Nanobody design against an Enterobacteriaceae integrase family protein

Target, the integrase family protein or possibly one domain of it: MTSWLFLPARCPPQKSRRQNPPLKITTDSLFINVATRWFAVKKSSGISDVHADDIWKSLEKDVFPAIGQTPVTELKAHTLIAALEPVRARGALETLRRLTQRINKIMKFAVNSGLLDANPASTIASFSLNPCARYRRISSCAQA

Starting nanobody, numbered sequentially along its chain: EVQLVESGGGLVQAGGSLRLSCVASGIDIEDDPLAWYRQPPGNERDWVATIVRYHTFYADSVKGRFTVSRDNAKNTLYLQMNSLEPEDTATYYCWDFMNEIWGQGTLVTVSS

All structures and binding changes described here are computed predictions, and none has been measured.

Candidate 1. R53L, F57Y and F97Y move predicted binding sharply upward from the start. In CDR2, the binder's Phe57 packed against target Ile32 and Phe64; Tyr57 keeps those contacts and also packs against and hydrogen-bonds to Trp56 and Glu60. Tyrosine plausibly suits this spot because its ring fits the nonpolar surface while its hydroxyl can serve polar neighbours. In CDR3, Tyr97 adds target Ala40 to the existing contacts with Thr36 and Arg37. Leu53 gives up arginine's salt bridge to target Asp53 but still packs there. The pose shifts, and no edit can be credited alone. All three carry forward as the current lead.

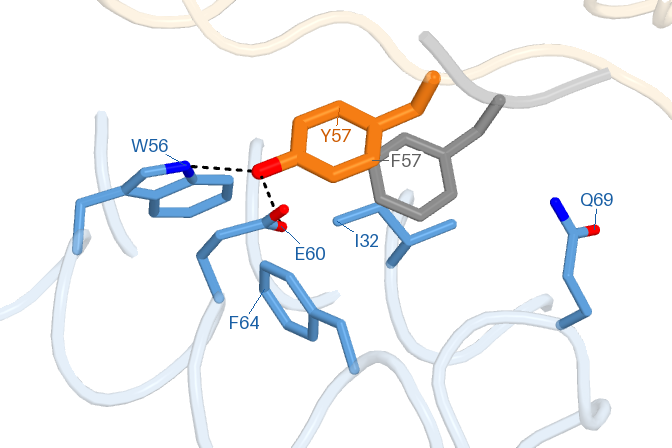
F57Y beside target Ile32, Trp56, Glu60 and Phe64, with the old side chain gray, the new one orange and target residues blue. In every panel, a dashed line is a polar contact in that particular model; the description keeps to bonds found in a majority of the models.

Candidate 2. With H55G and Y58E, predicted affinity falls far below the current lead's. Both sit in CDR2, where His55 rested on target Trp56 and Glu60, and Tyr58 made a backbone hydrogen bond to Gln69. Glycine has no side chain to pack, which may matter, but the variant cannot be placed reliably enough to show new contacts.

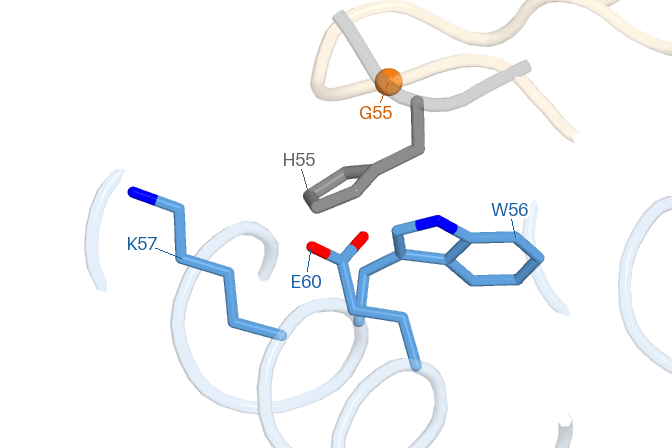
H55G with target Trp56, Lys57 and Glu60.

Candidate 3. The D31W, Y54S, M98Q variant is expected to bind less tightly than the current lead. In CDR1, Trp31 turns a glancing contact with target Lys43 into a backbone hydrogen bond, while Ser54 in CDR2 loses a faint touch on Lys57. In CDR3, Met98 lay along target Ala40, Lys43 and Ser44; Gln98 hydrogen-bonds to Ser44 and the Ala40 backbone but packs only on Ala40. Hydrogen bonds must pay for displacing water, so these may not make up for the lost packing.

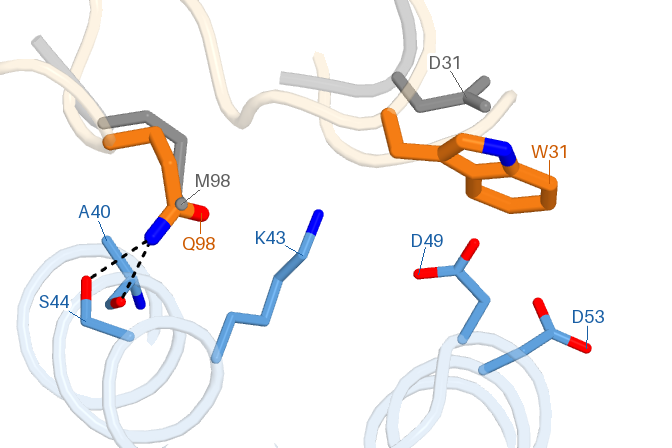
M98Q and D31W with target Ala40, Lys43 and Ser44.

Candidate 4. I'd call Y58F, Y97L and M98W a large predicted loss against the current lead. No dependable pose emerges. Leucine lacks the flat ring that lay on target Thr36, Arg37 and Ala40, and tryptophan may be too bulky for the flexible methionine's place next door. Phe58 removes only a hydroxyl, though its part cannot be separated out.

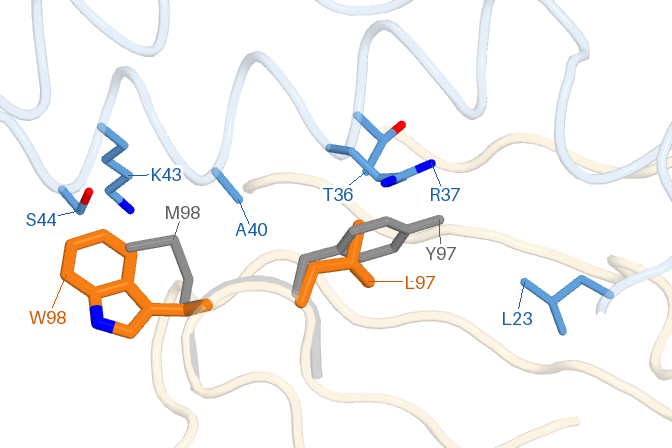
Y97L and M98W with target Thr36, Arg37, Ala40, Lys43 and Ser44.

Candidate 5. H55L, Y57L and E100K send predicted binding steeply down from the current lead. The leucines replace both rings on target Trp56 and Glu60, and cannot supply Tyr57's side-chain hydrogen bonding, so hydrophobicity alone may not satisfy this patch. The binder's Glu100, in CDR3, had no stable contact to lose. The variant's placement is uncertain.

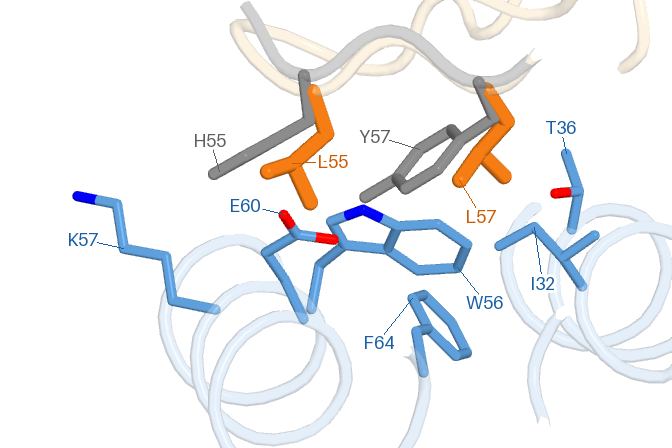
Y57L and H55L laid onto the earlier pose, with target Ile32, Trp56, Glu60 and Phe64.

Candidate 6. With Y57H, Y58L and Y97K, computed affinity is greatly diminished relative to the current lead. There is no trustworthy pose to inspect. Histidine is probably too short to span target Ile32, Trp56, Glu60 and Phe64 as tyrosine did, and Lys97 would bring a positive charge toward target Arg37.

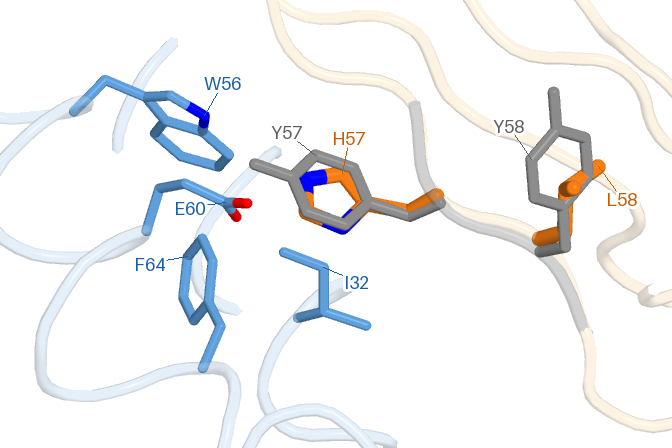
Y57H and Y58L laid onto the earlier pose, with target Ile32, Trp56, Glu60 and Phe64.

Candidate 7. The T50V, Y58R, Y97E variant is predicted to bind far less tightly than the current lead. Thr50, in CDR2, only grazed target Asn33 and Thr36. Glu97 might in principle pair with target Arg37, but no settled complex appears to support that. Losing the ring's packing is one possible cause, and the edits at 50 and 58 are others.

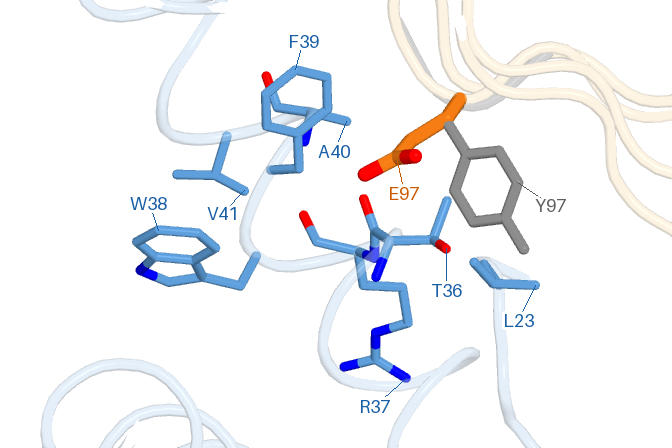
Y97E laid onto the earlier pose, with target Thr36, Arg37 and Ala40.

Candidate 8. I'd count L53R, H55F and M98F as a heavy loss in predicted binding against the current lead. The pose shifts, and Phe98 sits on target Phe39 and Trp56, away from methionine's Ala40, Lys43 and Ser44. Arg53 leaves target Asp53 and Trp56 for a salt bridge with Glu60, which Phe55 now only brushes. The binder's framework Tyr37 also loses target Leu23. The new contacts seem to come at the expense of the overall fit.

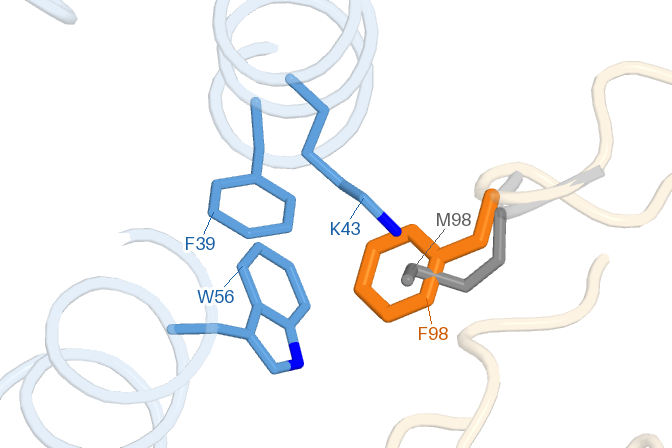
M98F with target Phe39, Lys43 and Trp56, the old binder laid onto the new pose.

Candidate 9. For P33L and Y57N, predicted binding drops well below the current lead's. The binder's Pro33, in CDR1, packed against target Phe39, and leucine may loosen a loop that proline stiffens. Asparagine can hydrogen-bond but offers little surface for target Ile32 and Phe64. With the placement unresolved, both explanations are inferences.

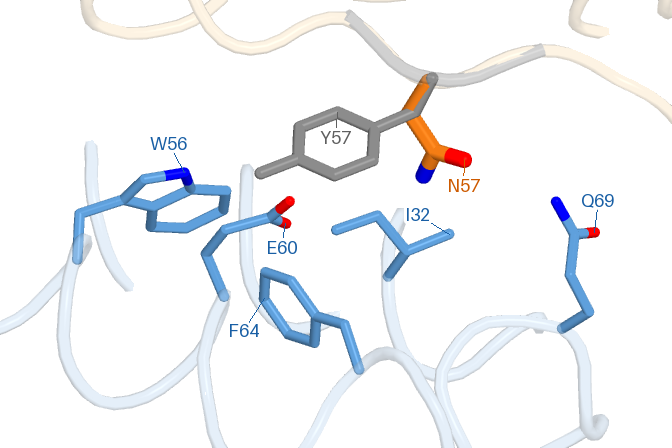
Y57N laid onto the earlier pose, with target Ile32, Trp56, Glu60 and Phe64.

Candidate 10. With P33V, Y57W and Y97Q, modelled affinity is much weaker than the current lead's. Tryptophan keeps position 57 aromatic but changes its shape and lacks the hydroxyl. The proline on target Phe39 and the ring on Thr36 and Arg37 go at the same time, and no clear binding mode remains to tell these effects apart.

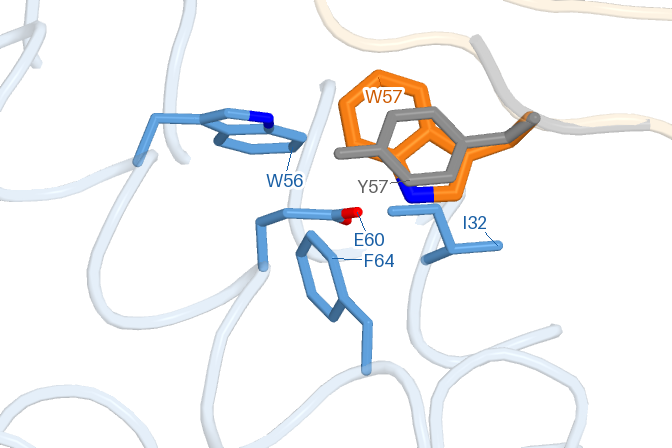
Y57W laid onto the earlier pose, with target Ile32, Trp56, Glu60 and Phe64.

Candidate 11. The Y58I, Y97G variant is expected to bind much less tightly than the current lead. Ile58 keeps the backbone hydrogen bond to target Gln69, so that bond does not need tyrosine. Gly97, however, loses target Thr36 and Arg37 and scarcely reaches Ala40. The binder shifts, its Tyr37 leaving target Leu23 for Asp28 and Arg37. The missing ring at 97 looks the likelier cause.

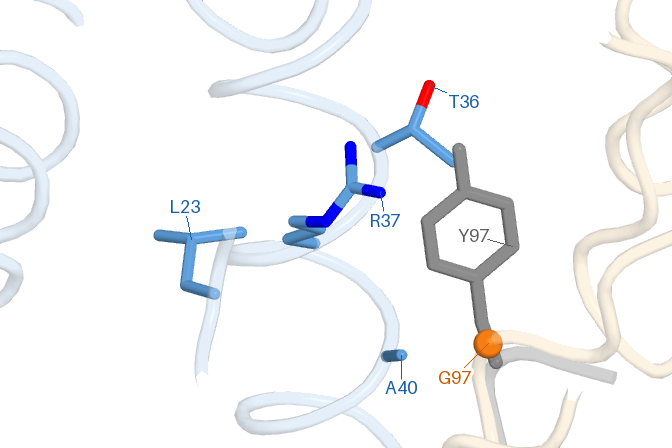
Y97G with target Leu23, Thr36, Arg37 and Ala40.

Candidate 12. I'd call Y54S and Y97R a major predicted setback from the current lead. Tyr54 had only a marginal contact with target Lys57, so suspicion falls on Arg97, which could be repelled by target Arg37. The prediction gives no firm pose in which to check this.

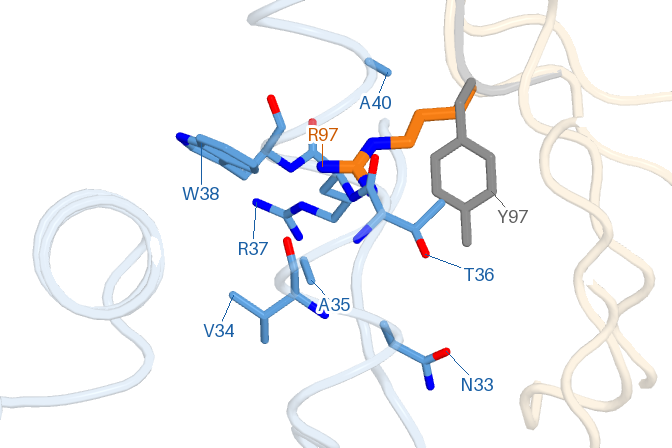
Y97R laid onto the earlier pose, with target Thr36, Arg37 and Ala40.

Candidate 13. L53R and H55Y take predicted binding far above the current lead's. Arg53 gives up leucine's contact with target Trp56 but restores the salt bridge to Asp53. Tyr55 packs on target Trp56 and Glu60 as histidine did, perhaps more fully with its larger ring. Elsewhere, the binder's Pro33 gains target Lys43, and its framework Tyr37 and Trp47 recover hydrogen bonds to Asp28 and Asn33. Candidate 8 also had Arg53, paired with Glu60, so arginine's value seems to depend on the accompanying edits. Both edits carry forward into the new lead.

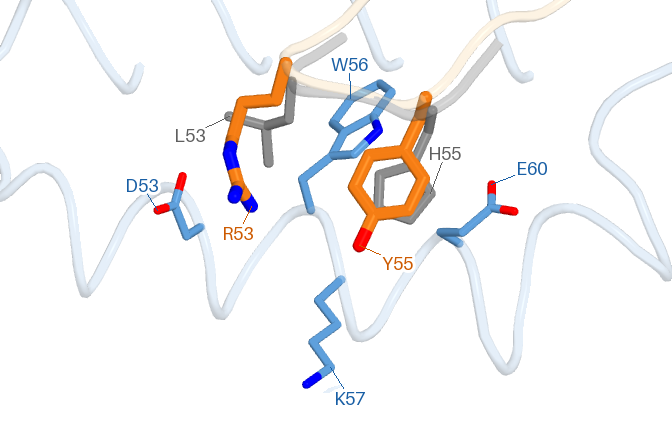
H55Y and L53R with target Asp53, Trp56, Lys57 and Glu60.

Candidate 14. With Y57N and Y97H, predicted affinity falls far short of the current lead's. Asn57 still touches target Ile32 and hydrogen-bonds to Glu60, but loses Trp56 and Phe64, while His97 keeps Thr36 and Arg37. The pose shifts, and the binder's framework Tyr37 loses target Leu23 and Asp28. The Glu60 bond apparently cannot stand in for the ring's broad packing, although His97 may share the blame.

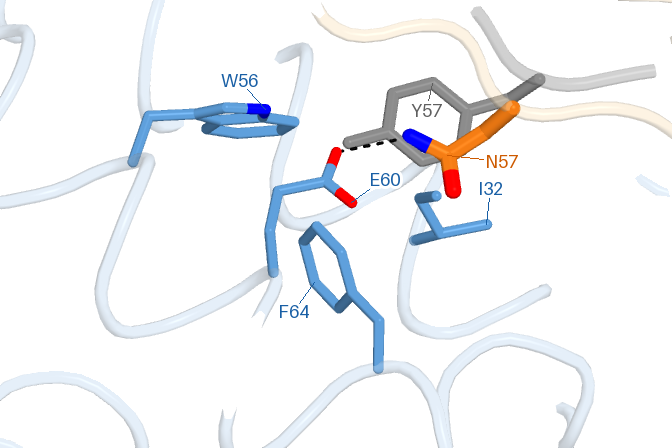
Y57N with target Ile32, Trp56, Glu60 and Phe64.

Candidate 15. The Y57F, Y58W, Y97N variant is modelled as binding far more weakly than the current lead. Phe57 lacks the hydroxyl available to target Glu60, and Asn97 lacks the ring that covered Thr36 and Arg37. No convincing pose results. The starting design had a defined interface with Phe57, so that edit alone probably does not explain this.

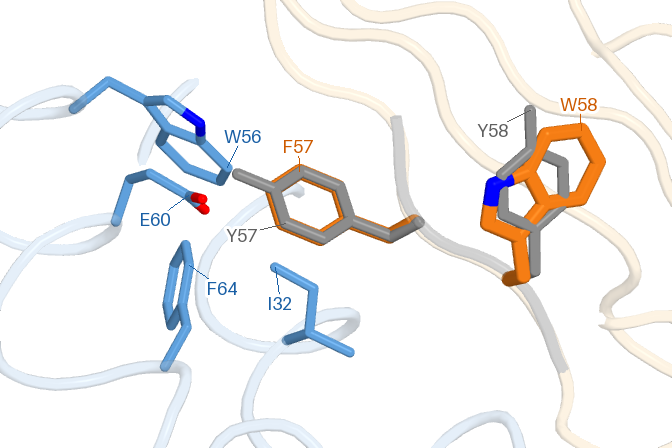
Y57F and Y58W laid onto the earlier pose, with target Ile32, Trp56, Glu60 and Phe64.

Candidate 16. I'd rate Y55H, Y58N and Y97Q a large predicted loss against the current lead. The binder's position is left in doubt. Histidine at 55 was compatible with target Trp56 and Glu60 in earlier leads, which points more toward the amides replacing the rings at 58 and 97.

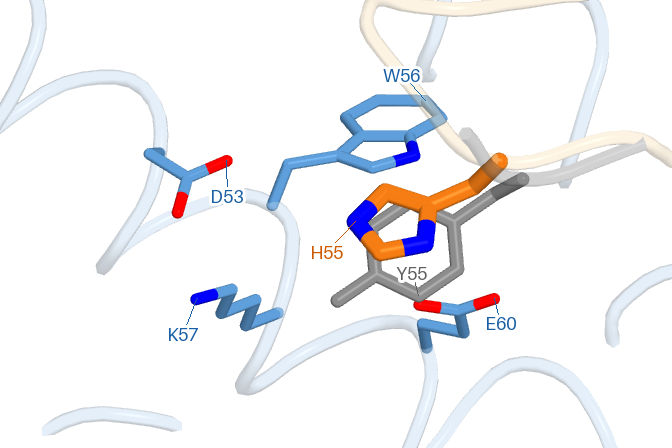
Y55H with target Asp53, Trp56, Lys57 and Glu60.

Candidate 17. Y57F, Y58Q and Y97N pull predicted binding far below the current lead's, without a reliable pose. This differs from candidate 15 only at 58, where neither a large aromatic nor a polar side chain offsets the shared edits at 57 and 97.

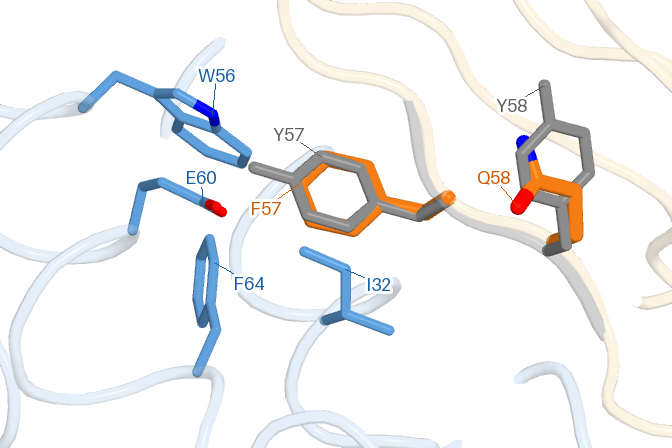
Y57F and Y58Q laid onto the earlier pose, with target Ile32, Trp56, Glu60 and Phe64.

The best design is candidate 13, which carries H55Y, F57Y and F97Y relative to the start. It is predicted to bind far better than the starting nanobody, with a confidently modelled interface.

Final sequence: EVQLVESGGGLVQAGGSLRLSCVASGIDIEDDPLAWYRQPPGNERDWVATIVRYYTYYADSVKGRFTVSRDNAKNTLYLQMNSLEPEDTATYYCWDYMNEIWGQGTLVTVSS

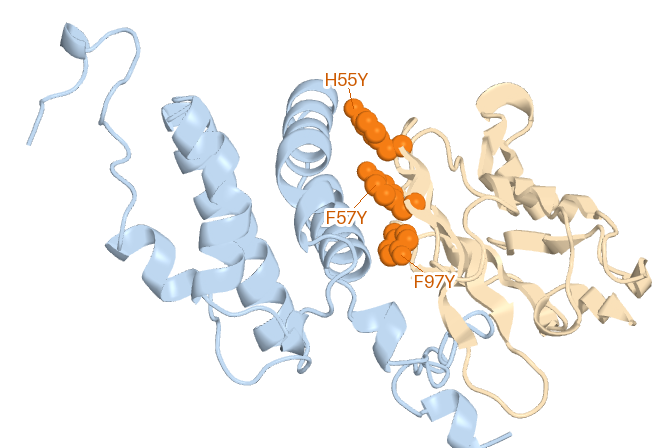
The final complex, with the target pale blue, the binder pale orange and the side chains that differ from the start as orange spheres.

The predictions favor aromatic rings laid against this target's helices, though edits always came in groups and individual roles are inferred. At binder position 57 they favor tyrosine, spanning target Ile32, Trp56, Glu60 and Phe64 with both packing and hydrogen bonds. Beside it they favor Tyr55 on Trp56 and Glu60, combined with Arg53 paired to target Asp53. In CDR3 they favor Tyr97 on Thr36 and Arg37, and a flexible, nonpolar Met98 along Ala40, Lys43 and Ser44.

The best design also keeps Pro33 and Val52 against target Phe39, and a framework grip that was never edited: the binder's Tyr37, residues 44 to 47 and Trp102 meet the target from Pro22 to Asn33. The predictions argue against replacing Tyr57, putting small, aliphatic or charged residues at 97, and swapping Met98 for a bulky ring or an amide. Tyr58 is also safest kept, since every candidate that changed it fared far worse, although its backbone contact with target Gln69 does not explain why.